The target is a DUF1948 domain-containing protein from Mycoplasmoides.

Target sequence: MESNDKQNLPFWKRRVNIIQTIFADLSFAFPFHDYQSRIVDYDQWTKFEIAVFDYYLNNKLELMKISESFLSNKWTLQRLQKTTLAIILEAISEFHAMQTPKSVLIQQAVITAQKYSANQDYKLVNAILDNYFKSL

Starting minibinder: NESEEKREEYREKLEELLEKAKSASPEEAEKLEEEPLKLMREIKQVPDNPPFIFEAYELYAKIMTYVSERIEELR

Predicted structure:
Amino acid sequence: MESNDKQNLPFWKRRVNIIQTIFADLSFAFPFHDYQSRIVDYDQWTKFEIAVFDYYLNNKLELMKISESFLSNKWTLQRLQKTTLAIILEAISEFHAMQTPKSVLIQQAVITAQKYSANQDYKLVNAILDNYFKSL
Amino acid sequence: NESEEKREEYREKLEELLEKAKSASPEEAEKLEEEPLKLMREIKQVPDNPPFIFEAYELYAKIMTYVSERIEELR
Repeated sequence: MESNDKQNLPFWKRRVNIIQTIFADLSFAFPFHDYQSRIVDYDQWTKFEIAVFDYYLNNKLELMKISESFLSNKWTLQRLQKTTLAIILEAISEFHAMQTPKSVLIQQAVITAQKYSANQDYKLVNAILDNYFKSL
Repeated sequence: NESEEKREEYREKLEELLEKAKSASPEEAEKLEEEPLKLMREIKQVPDNPPFIFEAYELYAKIMTYVSERIEELR
């Protein structure tokens, strides 16, 4: 049987899978000697998920600094919901790994935050991503 | 409803695995590598509940952190 069953997943579902894995890493950093064995359903990930998540892992500290730099002076990353942060980190990682258009990334990240984040955090997602992409 | 009962059942299973991982010997931790992963696969097949799936991932990450720490004690 061909292992390509996930080839029909819409990209928003693929992004959610990556976001969930980033969230797990933010919650309790995986000991990454063998991180692939810790990712739920890694054998079903396509090149898309793998490339985006590998970018996140290789650049995690820089991406977190970027995200924090666009928060207001009264905010820290610790005050941000981890789900909201994971959405932001996925979007930035996908931009660099896959060259997904900036407007698509912002739109999809806001939609995801509306579904999965509390406290109207989609507004923060929009602001941070818009400011970051303008700074490039 | 049935969905809430199923989610509570999964939460209880994850919490039980967490307690086992906290007190596991290195040998017991090696036996705990697969079960949390299998449970997360089951949880992902249940119809969408965004707050619960992130709660489950947090528990999963915590479990696997203990498991990995215990296994590293063998090195």

Every structure and binding effect described here is a computational prediction, not a measurement.

The first design changes binder alanine 61 to methionine, and predicted affinity is higher. In helix 3, the alanine rests against target Ala24 and Phe28. Methionine keeps those contacts and reaches Phe30, probably filling more of this hydrophobic patch, although binder Tyr60 stops packing against target Arg38. This design becomes the parent, on which further swaps are made.

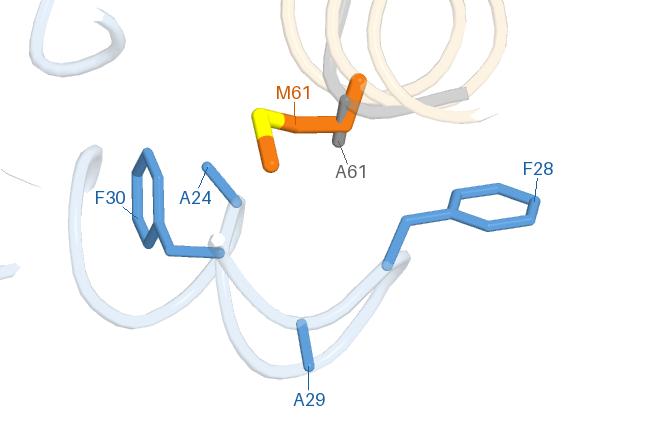
Alanine 61 to methionine near target Ala24, Phe28 and Phe30, with the old side chain gray, the new one orange and target residues blue. These views use one predicted model apiece and draw its polar contacts as dashes; the text follows the consensus of the predictions, so the two can differ.

Next, binder arginine 41 goes to phenylalanine and tyrosine 60 to leucine. The predicted loss is large, with no reliable binding arrangement. In the parent, Arg41 in helix 2 and Tyr60 in helix 3 hydrogen-bond to the target backbone at Val40 and Arg38, respectively. Neither new side chain can do so, and either swap could be responsible.

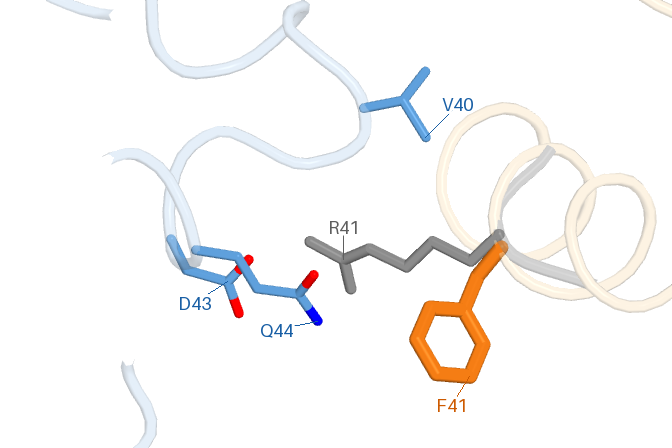
Arginine 41 to phenylalanine, overlaid on the parent's pose, near target Val40 and Asp43.

Changing binder lysine 44 to isoleucine and phenylalanine 54 to tyrosine is predicted to destabilize the complex greatly, leaving its geometry uncertain. Lys44, in helix 2, hydrogen-bonds to target Asn17 and Gln20 and forms a salt bridge with Asp41, interactions isoleucine cannot supply. Phe54, in helix 3, nestles among target Gln20, Phe23, Thr83 and Tyr116, where an added hydroxyl may fit poorly.

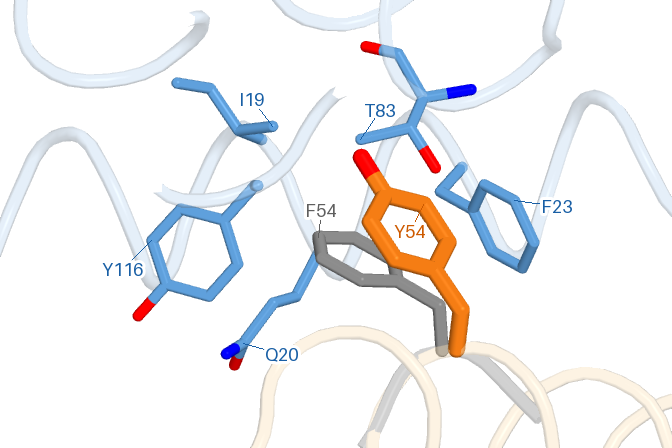
Phenylalanine 54 to tyrosine, overlaid on the parent's pose, among target Gln20, Phe23, Thr83 and Tyr116.

With binder tyrosine 57 to serine alone, predicted affinity is far lower and the binder cannot be placed reliably. This helix 3 tyrosine spans target Gln20, Phe23, Ala24 and Val40, linking a helix to a loop. Serine is presumably too small to cover that surface.

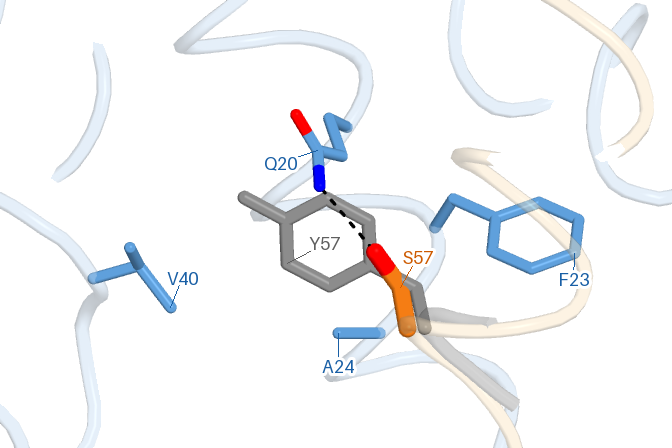
Tyrosine 57 to serine beside target Gln20, Phe23, Ala24 and Val40.

Binder methionine 40 to phenylalanine, in helix 2, gives a large predicted loss. Both side chains touch target Val40, but the surroundings change. Binder Tyr57 and Glu58 gain hydrogen bonds to the target's Val40 backbone and Ser27, while binder Lys44 loses its bonds to target Asn17 and Gln20, and binder Glu33 its salt bridge to target Arg38. The rigid ring may shift how the binder sits.

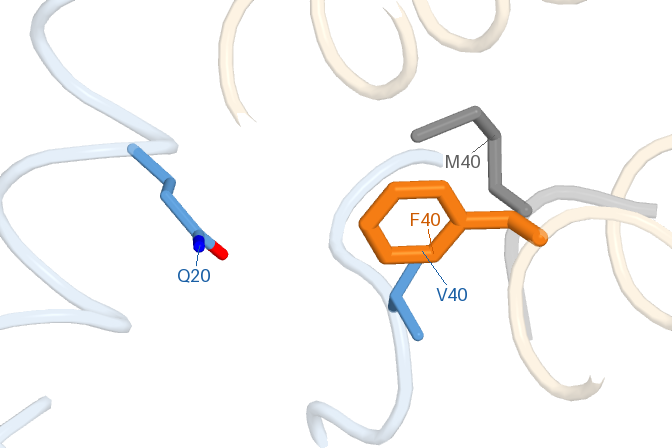
Methionine 40 to phenylalanine near target Gln20 and Val40.

Swapping binder leucine 37 to glutamine and tyrosine 57 to methionine makes predicted affinity much lower. In helix 2, position 37 trades packing against target Val40 for a hydrogen bond to the backbone of target Ser37. Of the tyrosine's partners, Met57 retains only Ala24. The new polar contact probably cannot repay the lost packing.

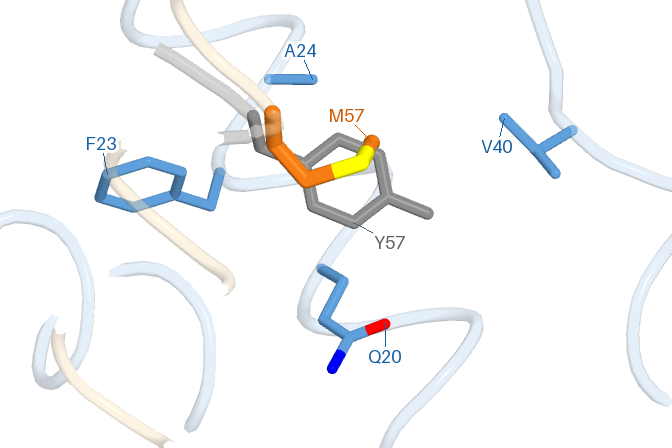
Tyrosine 57 to methionine beside target Gln20, Phe23, Ala24 and Val40.

Binder leucine 37 to phenylalanine, with tyrosine 57 to glutamine, produces a predicted loss. Phe37 still meets target Val40, and Gln57 touches target Phe23 and Ala24 but misses Gln20 and Val40. Binder Arg41 gains a salt bridge to target Asp43, while the links from binder Glu33 to target Arg38 and binder Lys44 to target Asn17 disappear. Retaining more packing may explain why this loss is smaller than the previous one.

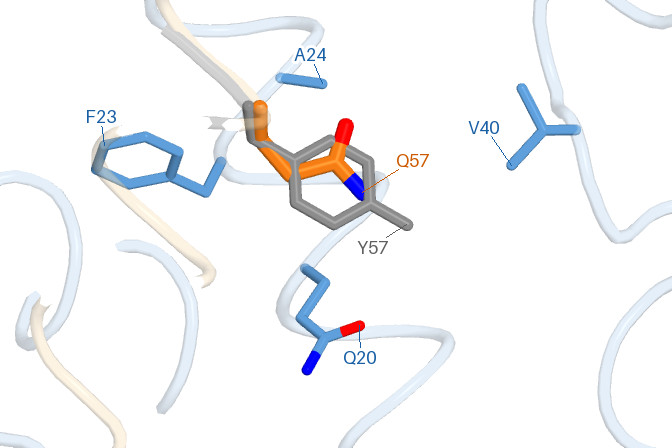
Tyrosine 57 to glutamine beside target Gln20, Phe23, Ala24 and Val40.

The next design combines binder tyrosine 57 to aspartate with methionine 61 to alanine. It is predicted to destabilize the complex severely, and no dependable model emerges. Aspartate puts a short, charged group where a ring covered largely nonpolar surface, and alanine undoes the earlier extension toward target Phe30. Both plausibly contribute.

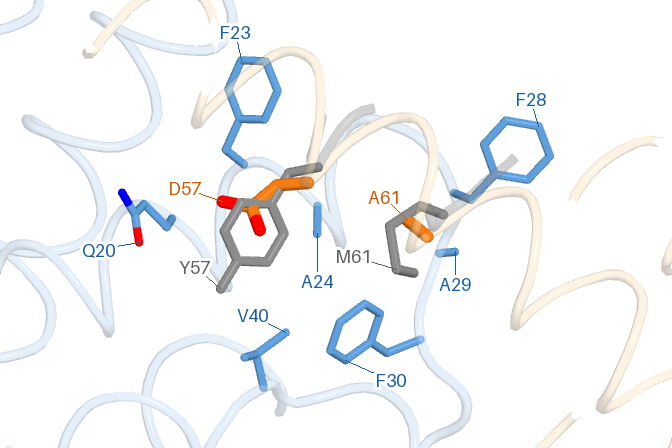
Tyrosine 57 to aspartate and methionine 61 to alanine near target Phe23, Ala24, Phe28, Phe30 and Val40.

For binder methionine 40 to leucine with phenylalanine 54 to glutamine, the predicted loss is large. Leu40 still touches target Val40, though binder Tyr60 no longer does. Gln54 keeps target Phe23 and Thr83, even hydrogen-bonding to the latter, but loses Gln20 and Tyr116. A polar amide may suit these aromatic neighbors poorly, although its effect is not isolated.

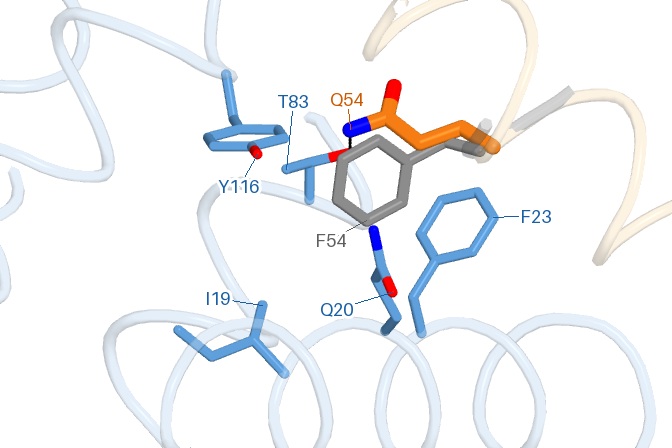
Phenylalanine 54 to glutamine among target Gln20, Phe23, Thr83 and Tyr116.

Predicted affinity falls steeply with binder methionine 40 to glutamine plus phenylalanine 54 to tyrosine, and the binding mode is unresolved. Each swap adds polarity at a packing position, one against target Val40 and the other beside target Phe23. Burying polar groups without partners is a possible cost.

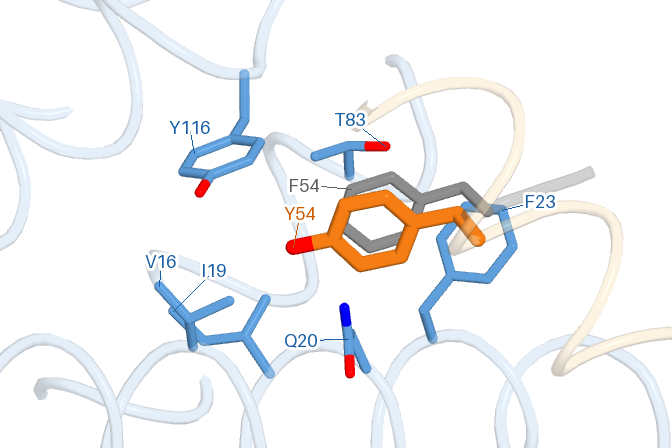
Phenylalanine 54 to tyrosine near target Ile19, Phe23, Thr83 and Tyr116.

Binder isoleucine 53 to lysine, together with phenylalanine 54 to tyrosine, brings a large predicted loss and no trustworthy placement. Ile53, in helix 3, leans on target Gln20, and lysine introduces a charge there. Tyr54 recurs in heavy losses, which casts suspicion on it, but always with another swap.

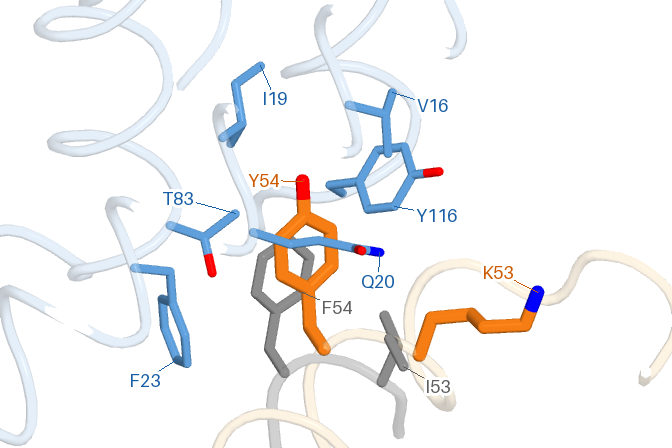
Isoleucine 53 to lysine and phenylalanine 54 to tyrosine near target Gln20, Phe23 and Tyr116.

After binder isoleucine 53 to methionine and methionine 61 to isoleucine, predicted affinity is far lower, with the binder's position in doubt. Both sites stay hydrophobic, so shape may matter. Isoleucine branches close to the backbone and may lack methionine's reach toward target Phe30, while Met53 could fit differently against target Gln20.

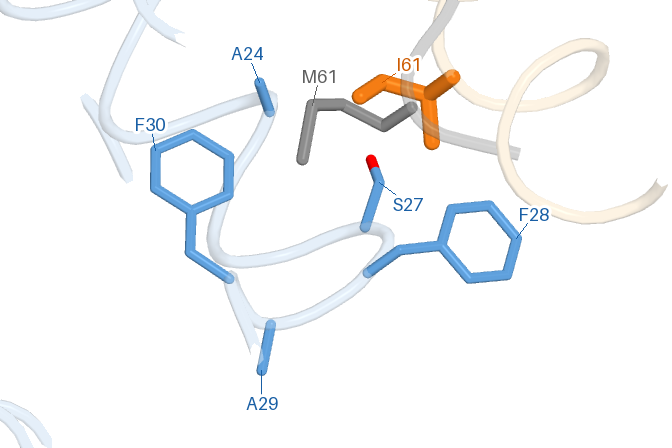
Methionine 61 to isoleucine beside target Ala24, Phe28 and Phe30.

Binder phenylalanine 54 to leucine, with glutamate 72 to methionine, is predicted to stabilize the complex. Leu54 keeps target Phe23, Thr83 and Tyr116 but releases Gln20. Position 72, late in helix 3, makes no lasting target contact either way, and binder Glu33 loses its salt bridge to target Arg38. These contacts do not explain the gain, and neither swap can take sole credit. Both carry forward in the new parent.

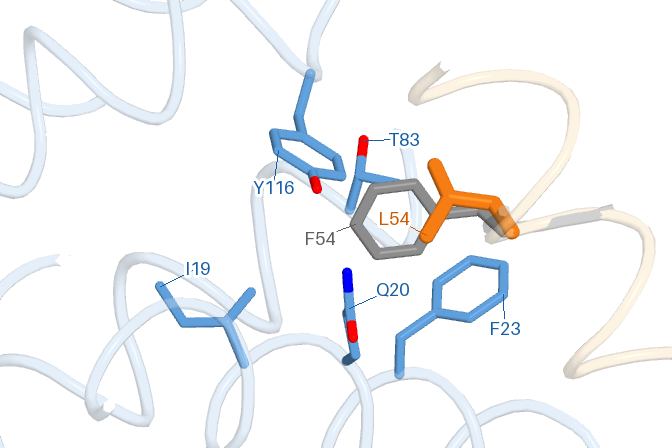
Phenylalanine 54 to leucine among target Gln20, Phe23, Thr83 and Tyr116.

From this parent, binder phenylalanine 52 to lysine and tyrosine 60 to phenylalanine give a large predicted loss, without a credible docked structure. Phe60 lacks the hydroxyl that bonds to the backbone of target Arg38. Phe52, in helix 3, has no regular target contact, but a charge there might disturb the binder's own fold.

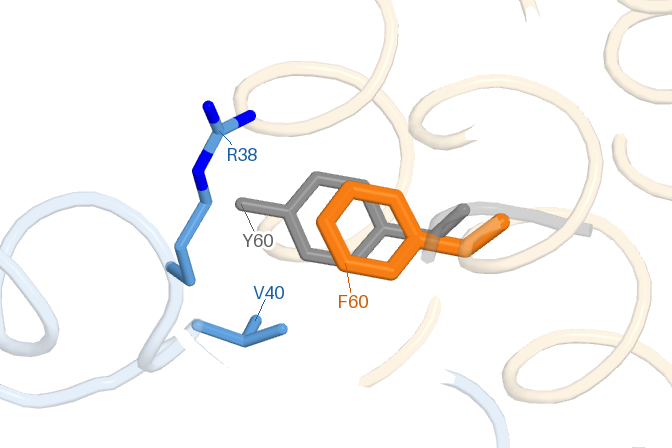
Tyrosine 60 to phenylalanine beside target Arg38 and Val40.

Binder proline 50 to arginine is predicted to destabilize the complex strongly. At the start of helix 3, proline sits against target Lys115 and Tyr116, whereas arginine keeps only Tyr116. Binder Asp48 and Leu54 both lose hold of that tyrosine, though binder Glu33 regains its salt bridge. Proline's compact ring probably helps position this whole corner.

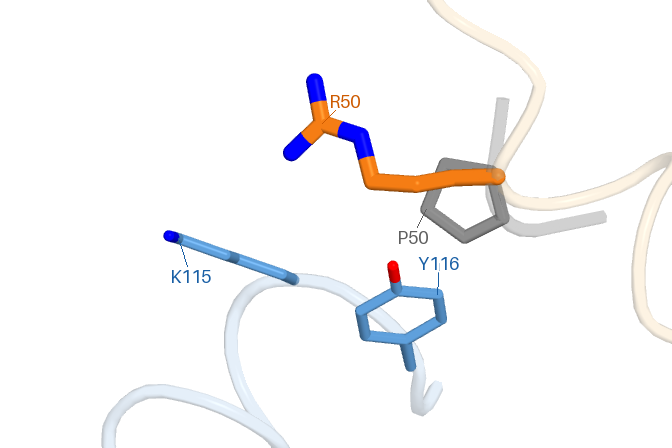
Proline 50 to arginine beside target Lys115 and Tyr116.

With binder leucine 54 to valine and tyrosine 60 to glutamine, predicted affinity drops sharply and the model settles on no convincing arrangement. Valine may be too short to span target Phe23, Thr83 and Tyr116. Glutamine can hydrogen-bond, but lacks the tyrosine's reach toward the target's Arg38 backbone and its ring against Val40.

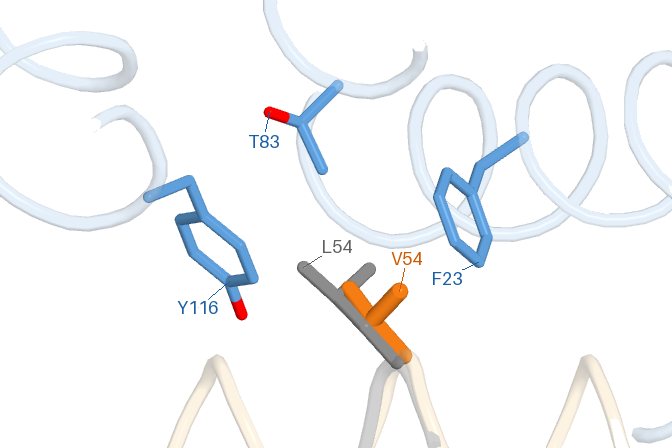
Leucine 54 to valine, overlaid on the parent's pose, near target Phe23, Thr83 and Tyr116.

The best design carries alanine 61 to methionine, phenylalanine 54 to leucine and glutamate 72 to methionine. Its predicted affinity is far higher than the starting binder's, and its interface is modelled with confidence.

Final sequence: NESEEKREEYREKLEELLEKAKSASPEEAEKLEEEPLKLMREIKQVPDNPPFILEAYELYMKIMTYVSERIMELR

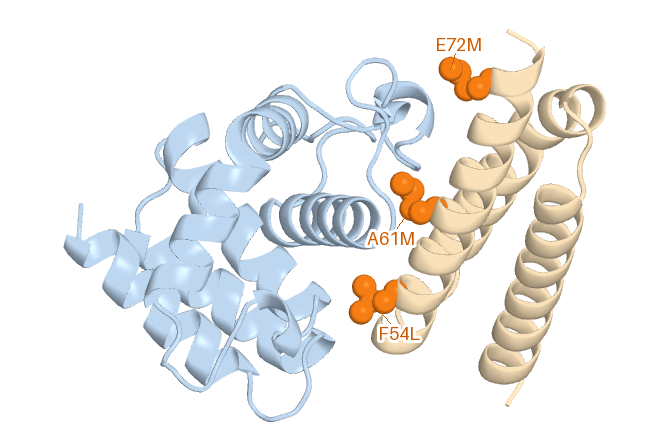
The final complex, with the target pale blue, the binder pale orange and changed side chains as orange spheres.

The predictions favor a nonpolar face on binder helix 3: compact Pro50 against target Lys115 and Tyr116, leucine at 54 among target Phe23, Thr83 and Tyr116, a broad tyrosine at 57 reaching from target Phe23 to Val40, and a long, flexible methionine at 61 against target Phe28 and Phe30. Binder Leu37 and Met40 cover target Val40 from helix 2.

The favored designs also keep polar anchors, although none is tested alone. Binder Arg41 and Tyr60 bond to the target backbone, binder Lys44 engages target Asn17, Gln20 and Asp41, and binder Asp48 holds target Tyr116.

Single swaps argue against serine at binder position 57, phenylalanine at 40 and arginine at 50. Paired swaps suggest, less firmly, avoiding other replacements for Tyr57 or Tyr60, polar groups or valine at 54, and trading nonpolar packing for a new hydrogen bond.